The target was a bacterial protein containing a polymerase nucleotidyl transferase domain, and the sequence used may cover only one domain of it.

Target sequence: MAAKDPEDPVLERFRGAARKLYGERVARLVLFGSRARGDARPDSDYDIAVFLHGDIPDRIEEIYRLADISSAILEETGEFVHAMPYRAEAYDERTPLMHEIRREGLTL

The site combined helix and strand surfaces, and the binder facing it was a 116-residue nanobody, numbered here sequentially rather than by an antibody scheme.

Starting nanobody: QLQLVESGGGLVQAGGSLRLSCTASGSANIMGWFRQGPGKEREFVAYIIVLVGIPYYADSVKGRFTISRDNAKNTLYLQMNSLKSEDTAVYYCAAYVSTEPPYTVWGKGTRVTVSS

Backbone model:
Amino acid sequence: MAAKDPEDPVLERFRGAARKLYGERVARLVLFGSRARGDARPDSDYDIAVFLHGDIPDRIEEIYRLADISSAILEETGEFVHAMPYRAEAYDERTPLMHEIRREGLTL
Amino acid sequence: QLQLVESGGGLVQAGGSLRLSCTASGSANIMGWFRQGPGKEREFVAYIIVLVGIPYYADSVKGRFTISRDNAKNTLYLQMNSLKSEDTAVYYCAAYVSTEPPYTVWGKGTRVTVSS
Repeated sequence: MAAKDPEDPVLERFRGAARKLYGERVARLVLFGSRARGDARPDSDYDIAVFLHGDIPDRIEEIYRLADISSAILEETGEFVHAMPYRAEAYDERTPLMHEIRREGLTL
Repeated sequence: QLQLVESGGGLVQAGGSLRLSCTASGSANIMGWFRQGPGKEREFVAYIIVLVGIPYYADSVKGRFTISRDNAKNTLYLQMNSLKSEDTAVYYCAAYVSTEPPYTVWGKGTRVTVSS
């Protein structure tokens, strides 16, 4: 099993909370942005894309559920996670965001 | 029961600015703005985590829109600058309440039309 970057307690907390919320629906959890590139400042936020198997009939509800996880992590660590849900198939779409995620992202 | 009342929508020329307001009758954990353009699904614009004031924005509005809140007035704002025709939509205020189970309350919407 390939090792992930396990040293960051923010990422460990997010992974745990997201898997508790979605279970086997989690297809991928991908850190991207400055924290994935390694050029983050200490006050930089975390950008995480959450890819879910199956339909997302109410994406807005999932955005809010992830924001609630972010609020809990903020209270515990002082760090903010910007998390957004996507259908698993979106990972391969030809958009600027998905190109960034595939090129620079770190799977959690 | 939580109620949300939006205001501030209207007609504006491209490049212009508008400020939307949303007054809440009670407490919520997260408040945000969403929009539905002609023939489109409702999409995320921005939210704010109420207790700490930390915002998050959709990529399409980042740098142009600012979400904020006046805690004393229990009012959420969306400052929209550098408006584009693609911003034309009905804008909805929505609040997330972290009860068990959690629920979302929606405002009636306020229409923004950006003309060329």

The target's helical residues at the site were I60, E61, I63, Y64, A67, D68, S70, S71, L74 and E75, and its strands supplied F80, H82 and M84. Every structure below was computed, and every effect rests on a prediction of the interface rather than a measurement. Each round mutated the best nanobody so far, called the template, and was judged against it.

Round 1 made Y96->S, replacing a tyrosine that lay against target Y64 and D68. The variant was predicted to bind far less tightly than the template. It could not be placed reliably on the target, so its contacts are unknown. Serine keeps a hydroxyl but lacks the ring, and probably left too little surface to meet those residues.

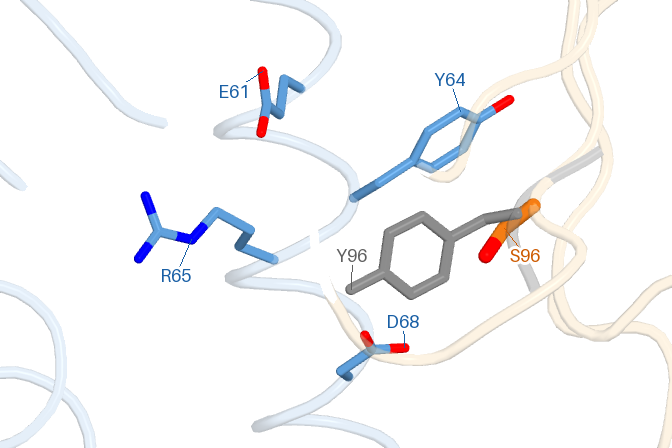
Y96->S near target E61, Y64, R65 and D68, with the old side chain gray, the new one orange and target residues blue. These views use one predicted model apiece and draw its polar contacts as dashes; only those that persist from model to model count as bonds in the text.

Round 2 tried Y96->K on the same tyrosine beside target Y64 and D68. The variant showed much poorer predicted binding, again without a trustworthy binding geometry. A positive charge near an aspartate can look attractive, but a flexible lysine apparently could not stand in for a flat ring.

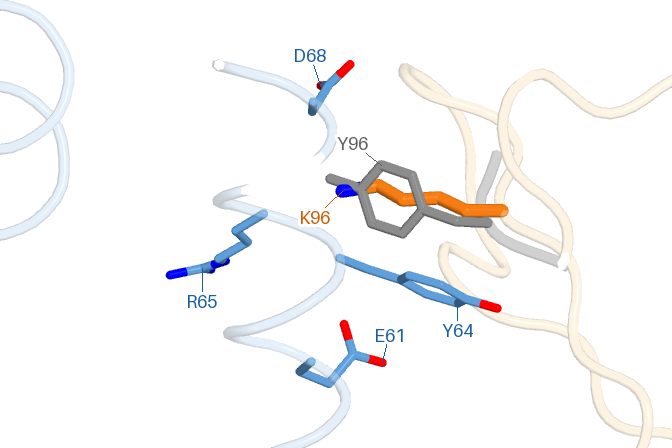
Y96->K, overlaid on the template's pose, near target Y64 and D68.

Round 3 combined L51->A/A95->V/S98->R. L51 had no consistent partner, A95 only grazed target Y64, and S98 hydrogen-bonded to target D68. Computed against the template, the outcome was positive for binding, and all three mutations were carried forward. A51 and V95 stayed as peripheral as their predecessors. R98 lay against target D68 and formed a salt bridge with it, while binder Y96 gained a hydrogen bond to the same aspartate. The charge pairing is a plausible cause, although this round alone could not separate the mutations.

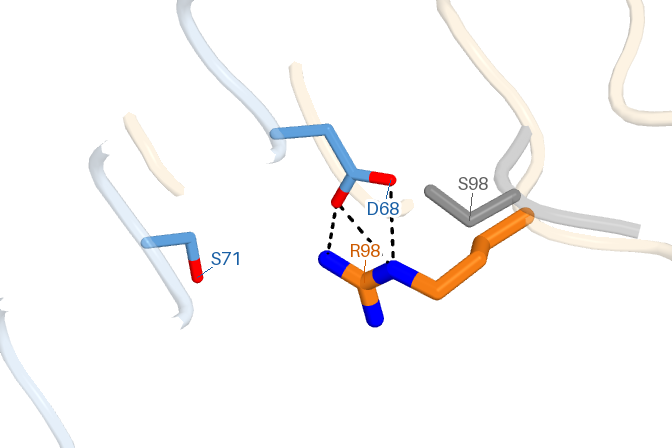
S98->R beside target D68 and S71.

Round 4 made G32->Y/Y56->G/T104->D. The backbone of G32 hydrogen-bonded to target Y64, Y56 covered target F80, H82 and M84, and T104 touched target Y64 while hydrogen-bonding to E61. The combination seemed to hurt predicted binding badly, and no dependable pose emerged. Crowding at position 32, a missing ring at 56 and an acid facing target E61 could each have contributed.

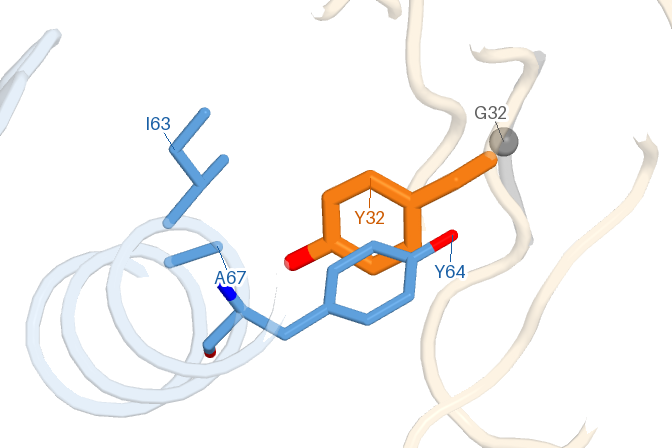
G32->Y, overlaid on the template's pose, near target I63, Y64 and A67.

Round 5 made I49->L, where isoleucine rested against target S71 and F80. By the prediction, this made the nanobody a far tighter binder, and the variant became the template. Leucine touched the same residues, so the contacts do not explain the gain. The two side chains are isomers, and a subtle difference in fit is one possibility.

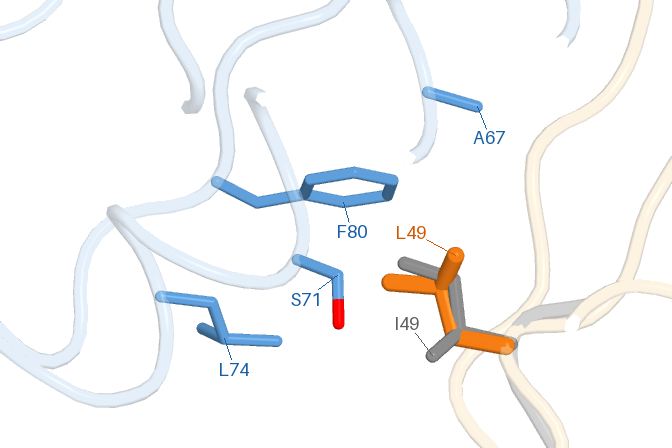
I49->L among target A67, S71, L74 and F80.

Round 6 changed three tyrosines with Y47->L/Y56->F/Y96->H. Y47 spanned target I63, Y64, A67 and F80, Y56 met target F80, H82 and M84, and Y96 engaged target Y64 and D68. Predicted binding went down sharply. L47 no longer reached target I63 or F80, F56 traded target M84 for A67, and H96 kept only target Y64, although binder R42 picked up target I60. Thinner coverage across the site probably mattered, but no single mutation could be blamed.

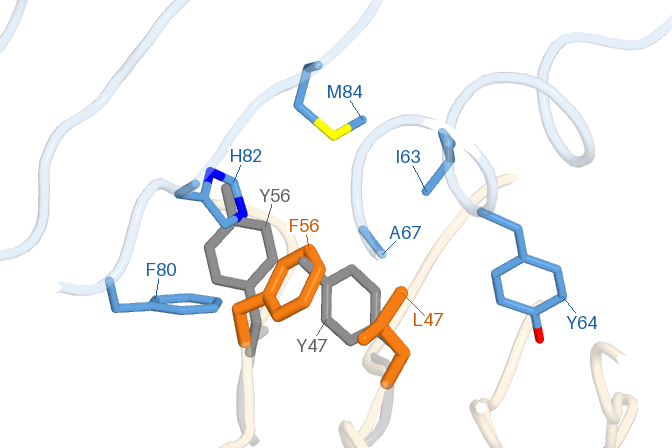
Y56->F and Y47->L facing target I63, Y64, A67, F80, H82 and M84.

Round 7 made I30->L/Y56->H/A94->V. I30 touched target Y64, A67 and D68, Y56 lay over the target's strand residues, and the backbone of A94 hydrogen-bonded to target Y64. The modelled complex was far less tight than the template's. L30 retained only target Y64, H56 lost target M84, and V94 touched target I60 without the backbone bond. Binder Y47, L49 and T104 also lost contacts, suggesting that the disturbance spread beyond the mutated positions.

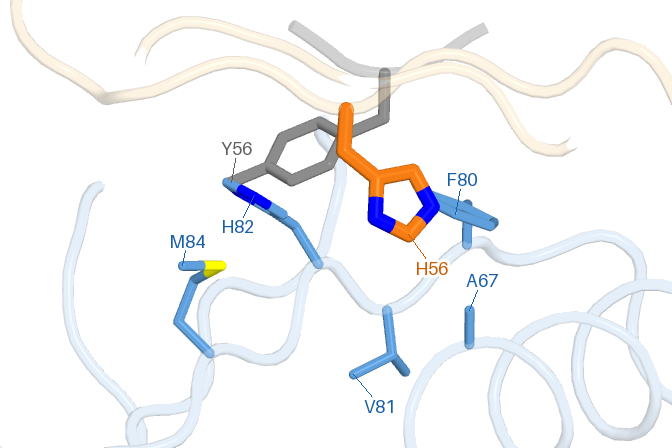
Y56->H near target F80, H82 and M84.

Round 8 made R98->N, replacing the arginine salt-bridged to target D68. The variant showed much poorer computed binding. Asparagine still hydrogen-bonded to that aspartate, but binder Y96 lost its own bond to it. Binder Y47 also left target Y64, while binder R42 gained target I60. A neutral hydrogen bond, as with the original serine, seemed a poor substitute for the charge pair, which supports a role for R98 in round 3.

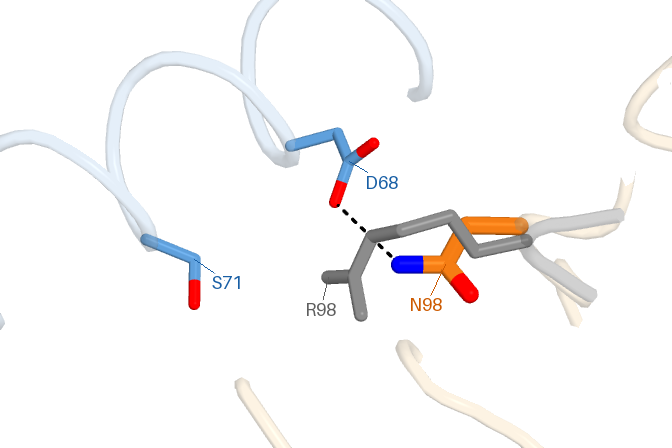
R98->N beside target D68 and S71.

Round 9 made Y47->V/L49->K/Y96->P. Y47 bridged the target's helix and F80, L49 met target S71 and F80, and Y96 met target Y64 and D68. The computed outcome was strongly negative for binding, and the nanobody's placement was too uncertain to read. Removing two rings, putting a charge against a greasy patch and constraining the backbone with proline were all possible causes.

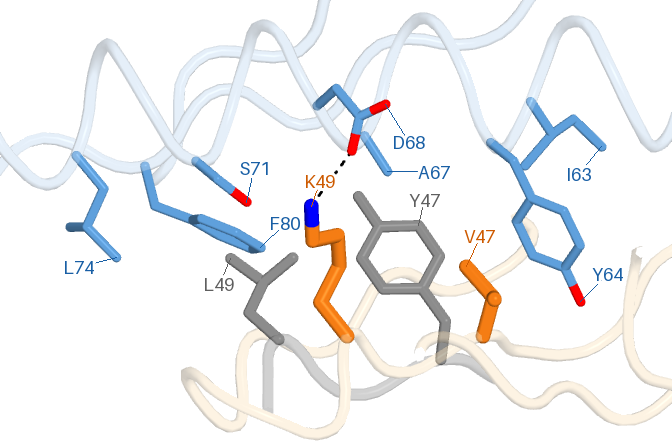
Y47->V and L49->K near target I63, Y64, A67, S71 and F80.

Round 10 made I30->V/Y56->R/Y96->M. I30 and Y96 both touched target Y64 and D68, with I30 also reaching target A67, while Y56 covered the target's strand residues. The set appeared to hurt predicted binding severely. R56 formed a salt bridge with target D45, and binder N29 gained a hydrogen bond to target D68. However, V30 and M96 lost target D68, R56 and binder F44 lost target M84, and binder Y47 lost target Y64 and F80. The new polar contacts apparently could not repay the lost packing.

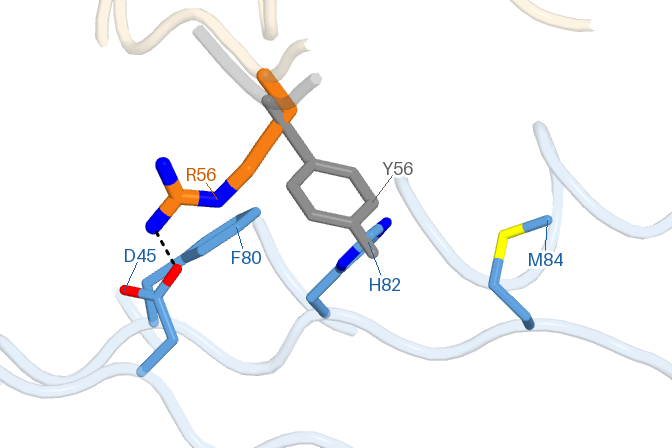
Y56->R with target D45, F80, H82 and M84.

Round 11 made L49->Y at the leucine touching target S71 and F80. This was expected to make the nanobody a far looser binder. Tyrosine kept both partners, added target A67 and hydrogen-bonded to its backbone, but binder Y47 lost target F80. The larger ring may have made its contacts at its neighbour's expense.

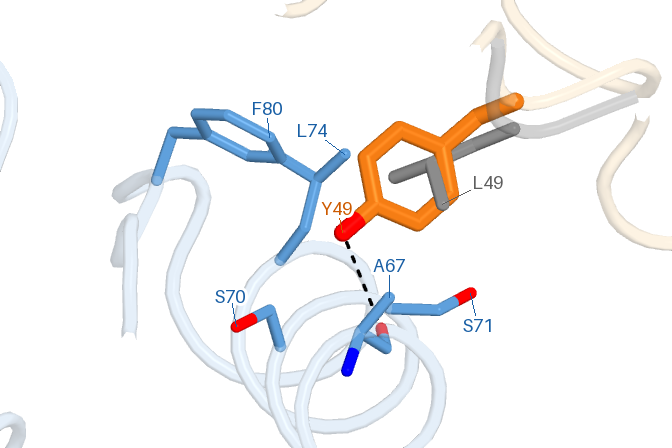
L49->Y among target A67, S70, S71, L74 and F80.

Round 12 made I54->A, shortening a side chain that leaned on target L74 and F80. Predicted binding went up, and the variant became the template. Alanine kept only target F80, while binder L49 gained target A67. Less bulk here may have let the leucine settle closer to the helix.

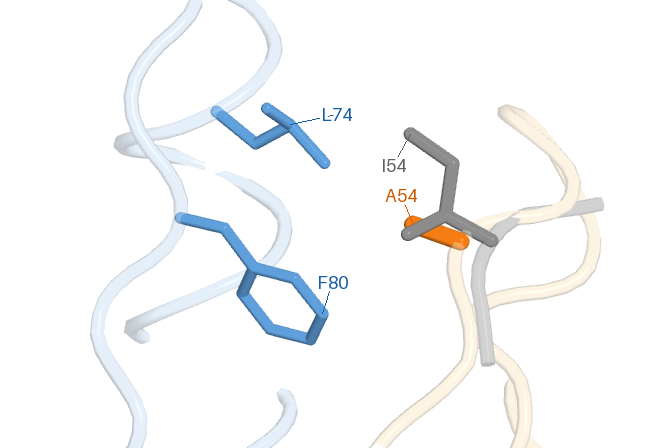
I54->A beside target L74 and F80.

Round 13 made Y96->H alone, at the tyrosine that touched target Y64 and hydrogen-bonded to target D68. The complex was predicted to be about as tight as the template's, and tyrosine was retained. Histidine preserved those interactions, though binder L49 lost target A67. A smaller polar ring thus seemed sufficient. This hints that the loss in round 6 involved the other mutations, although the template had since changed.

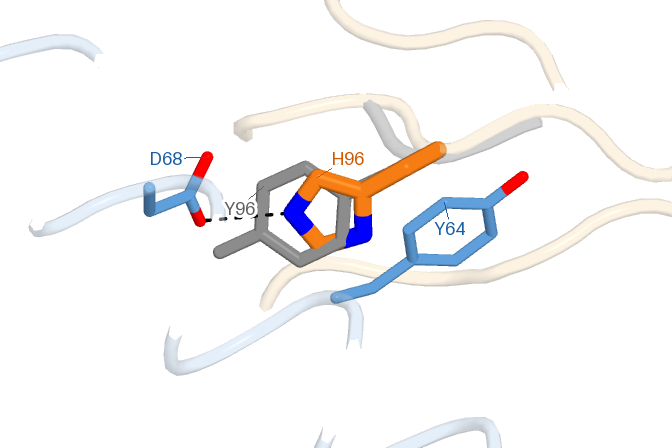
Y96->H beside target Y64 and D68.

Round 14 made L49->V, where leucine now contacted target A67, S71 and F80. The variant showed essentially unchanged predicted binding and was not adopted. Valine exchanged target A67 for L74 and kept the rest, apparently an even trade. Valine branches near the backbone just as isoleucine does, so such branching alone is unlikely to explain round 5.

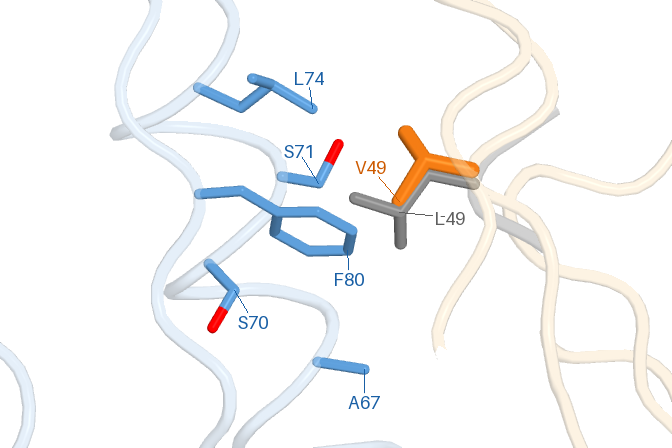
L49->V among target A67, S71, L74 and F80.

Round 15 made V52->I, enlarging a valine that sat against target L74. The mutation seemed not to matter for computed binding, and the template stood. Isoleucine reached target E75 as well, but a hydrocarbon brushing a charged side chain probably offered little.

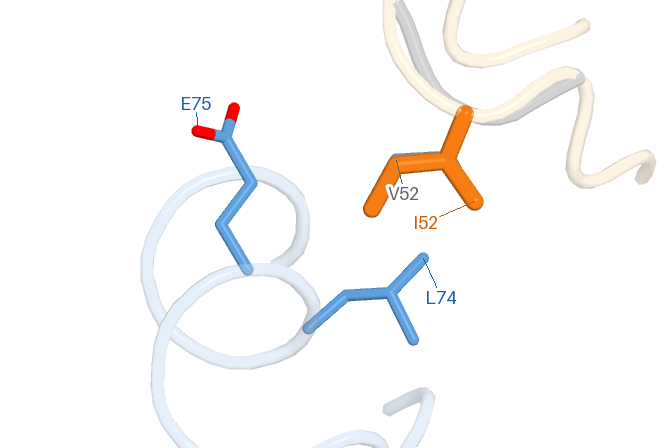
V52->I beside target L74 and E75.

Round 16 made V52->S at the same contact with target L74. The nanobody was predicted to be neither noticeably tighter nor looser, so valine stayed. Serine only skimmed the target leucine. With both a larger and a smaller, polar residue tolerated, this contact probably contributed little.

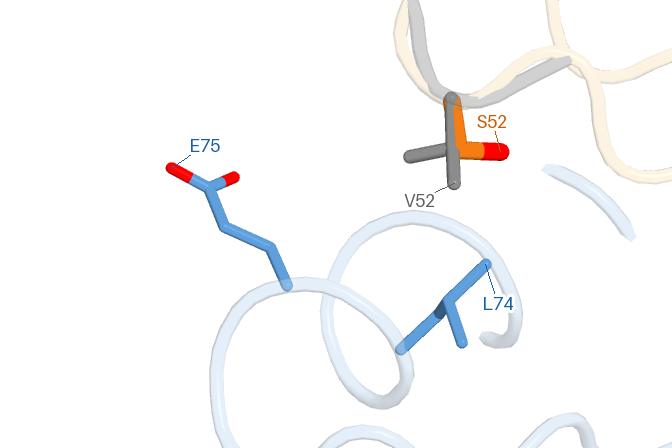
V52->S beside target L74 and E75.

Round 17 made Y96->L, replacing the ring that engaged target Y64 and D68. Modelled binding went down steeply. Leucine still touched target Y64 but lost D68, and binder R98 no longer nestled against that aspartate. Set beside the histidine result, this suggests that hydrophobic bulk could not replace a flat ring able to donate a hydrogen bond.

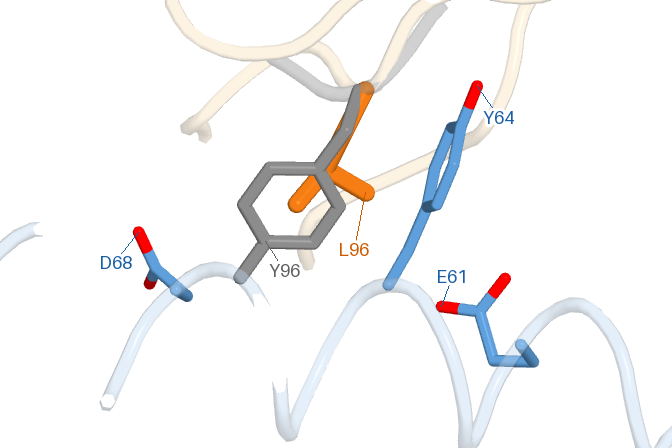
Y96->L near target E61, Y64 and D68.

Round 18 made Y47->W at the tyrosine spanning target I63, Y64, A67 and F80. The variant was predicted to bind far less tightly than the template. Tryptophan kept target A67 and F80 but lost I63 and Y64, probably because its wider ring system could not lie along the helix in the same way.

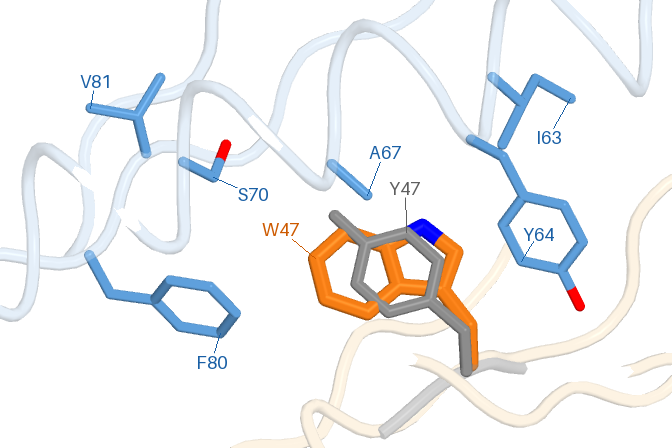
Y47->W facing target I63, Y64, A67 and F80.

The best design overall was the template from round 12, carrying I49->L/L51->A/I54->A/A95->V/S98->R. Its predicted binding was far better than that of the starting nanobody, and its interface was modelled with confidence.

Final nanobody: QLQLVESGGGLVQAGGSLRLSCTASGSANIMGWFRQGPGKEREFVAYILVAVGAPYYADSVKGRFTISRDNAKNTLYLQMNSLKSEDTAVYYCAVYVRTEPPYTVWGKGTRVTVSS

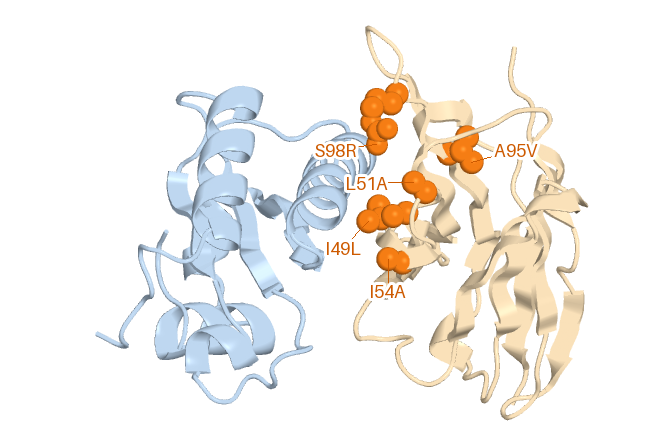
The whole final complex, with the target pale blue, the binder pale orange and side chains that differ from the start as orange spheres.

The predictions favored a binder that surrounded target Y64 and D68. That meant a hydrogen-bonding ring, tyrosine or histidine, at binder position 96 and arginine at 98. Binder I30, T104 and the backbones of G32 and A94 completed this cluster, while binder F34, F44 and W106 covered the patch formed by target I60, I63 and M84, though none of these was tested alone.

Toward target F80, the predictions favored tyrosine at binder position 47, leucine or valine at 49 and a small alanine at 54, with position 52 tolerant. Binder Y56 covered the strand residues and is prudent to keep, although it was only ever changed alongside other positions. The choices to avoid were serine, lysine or leucine at 96, asparagine in place of the charge at 98, and oversized rings such as tryptophan at 47 or tyrosine at 49.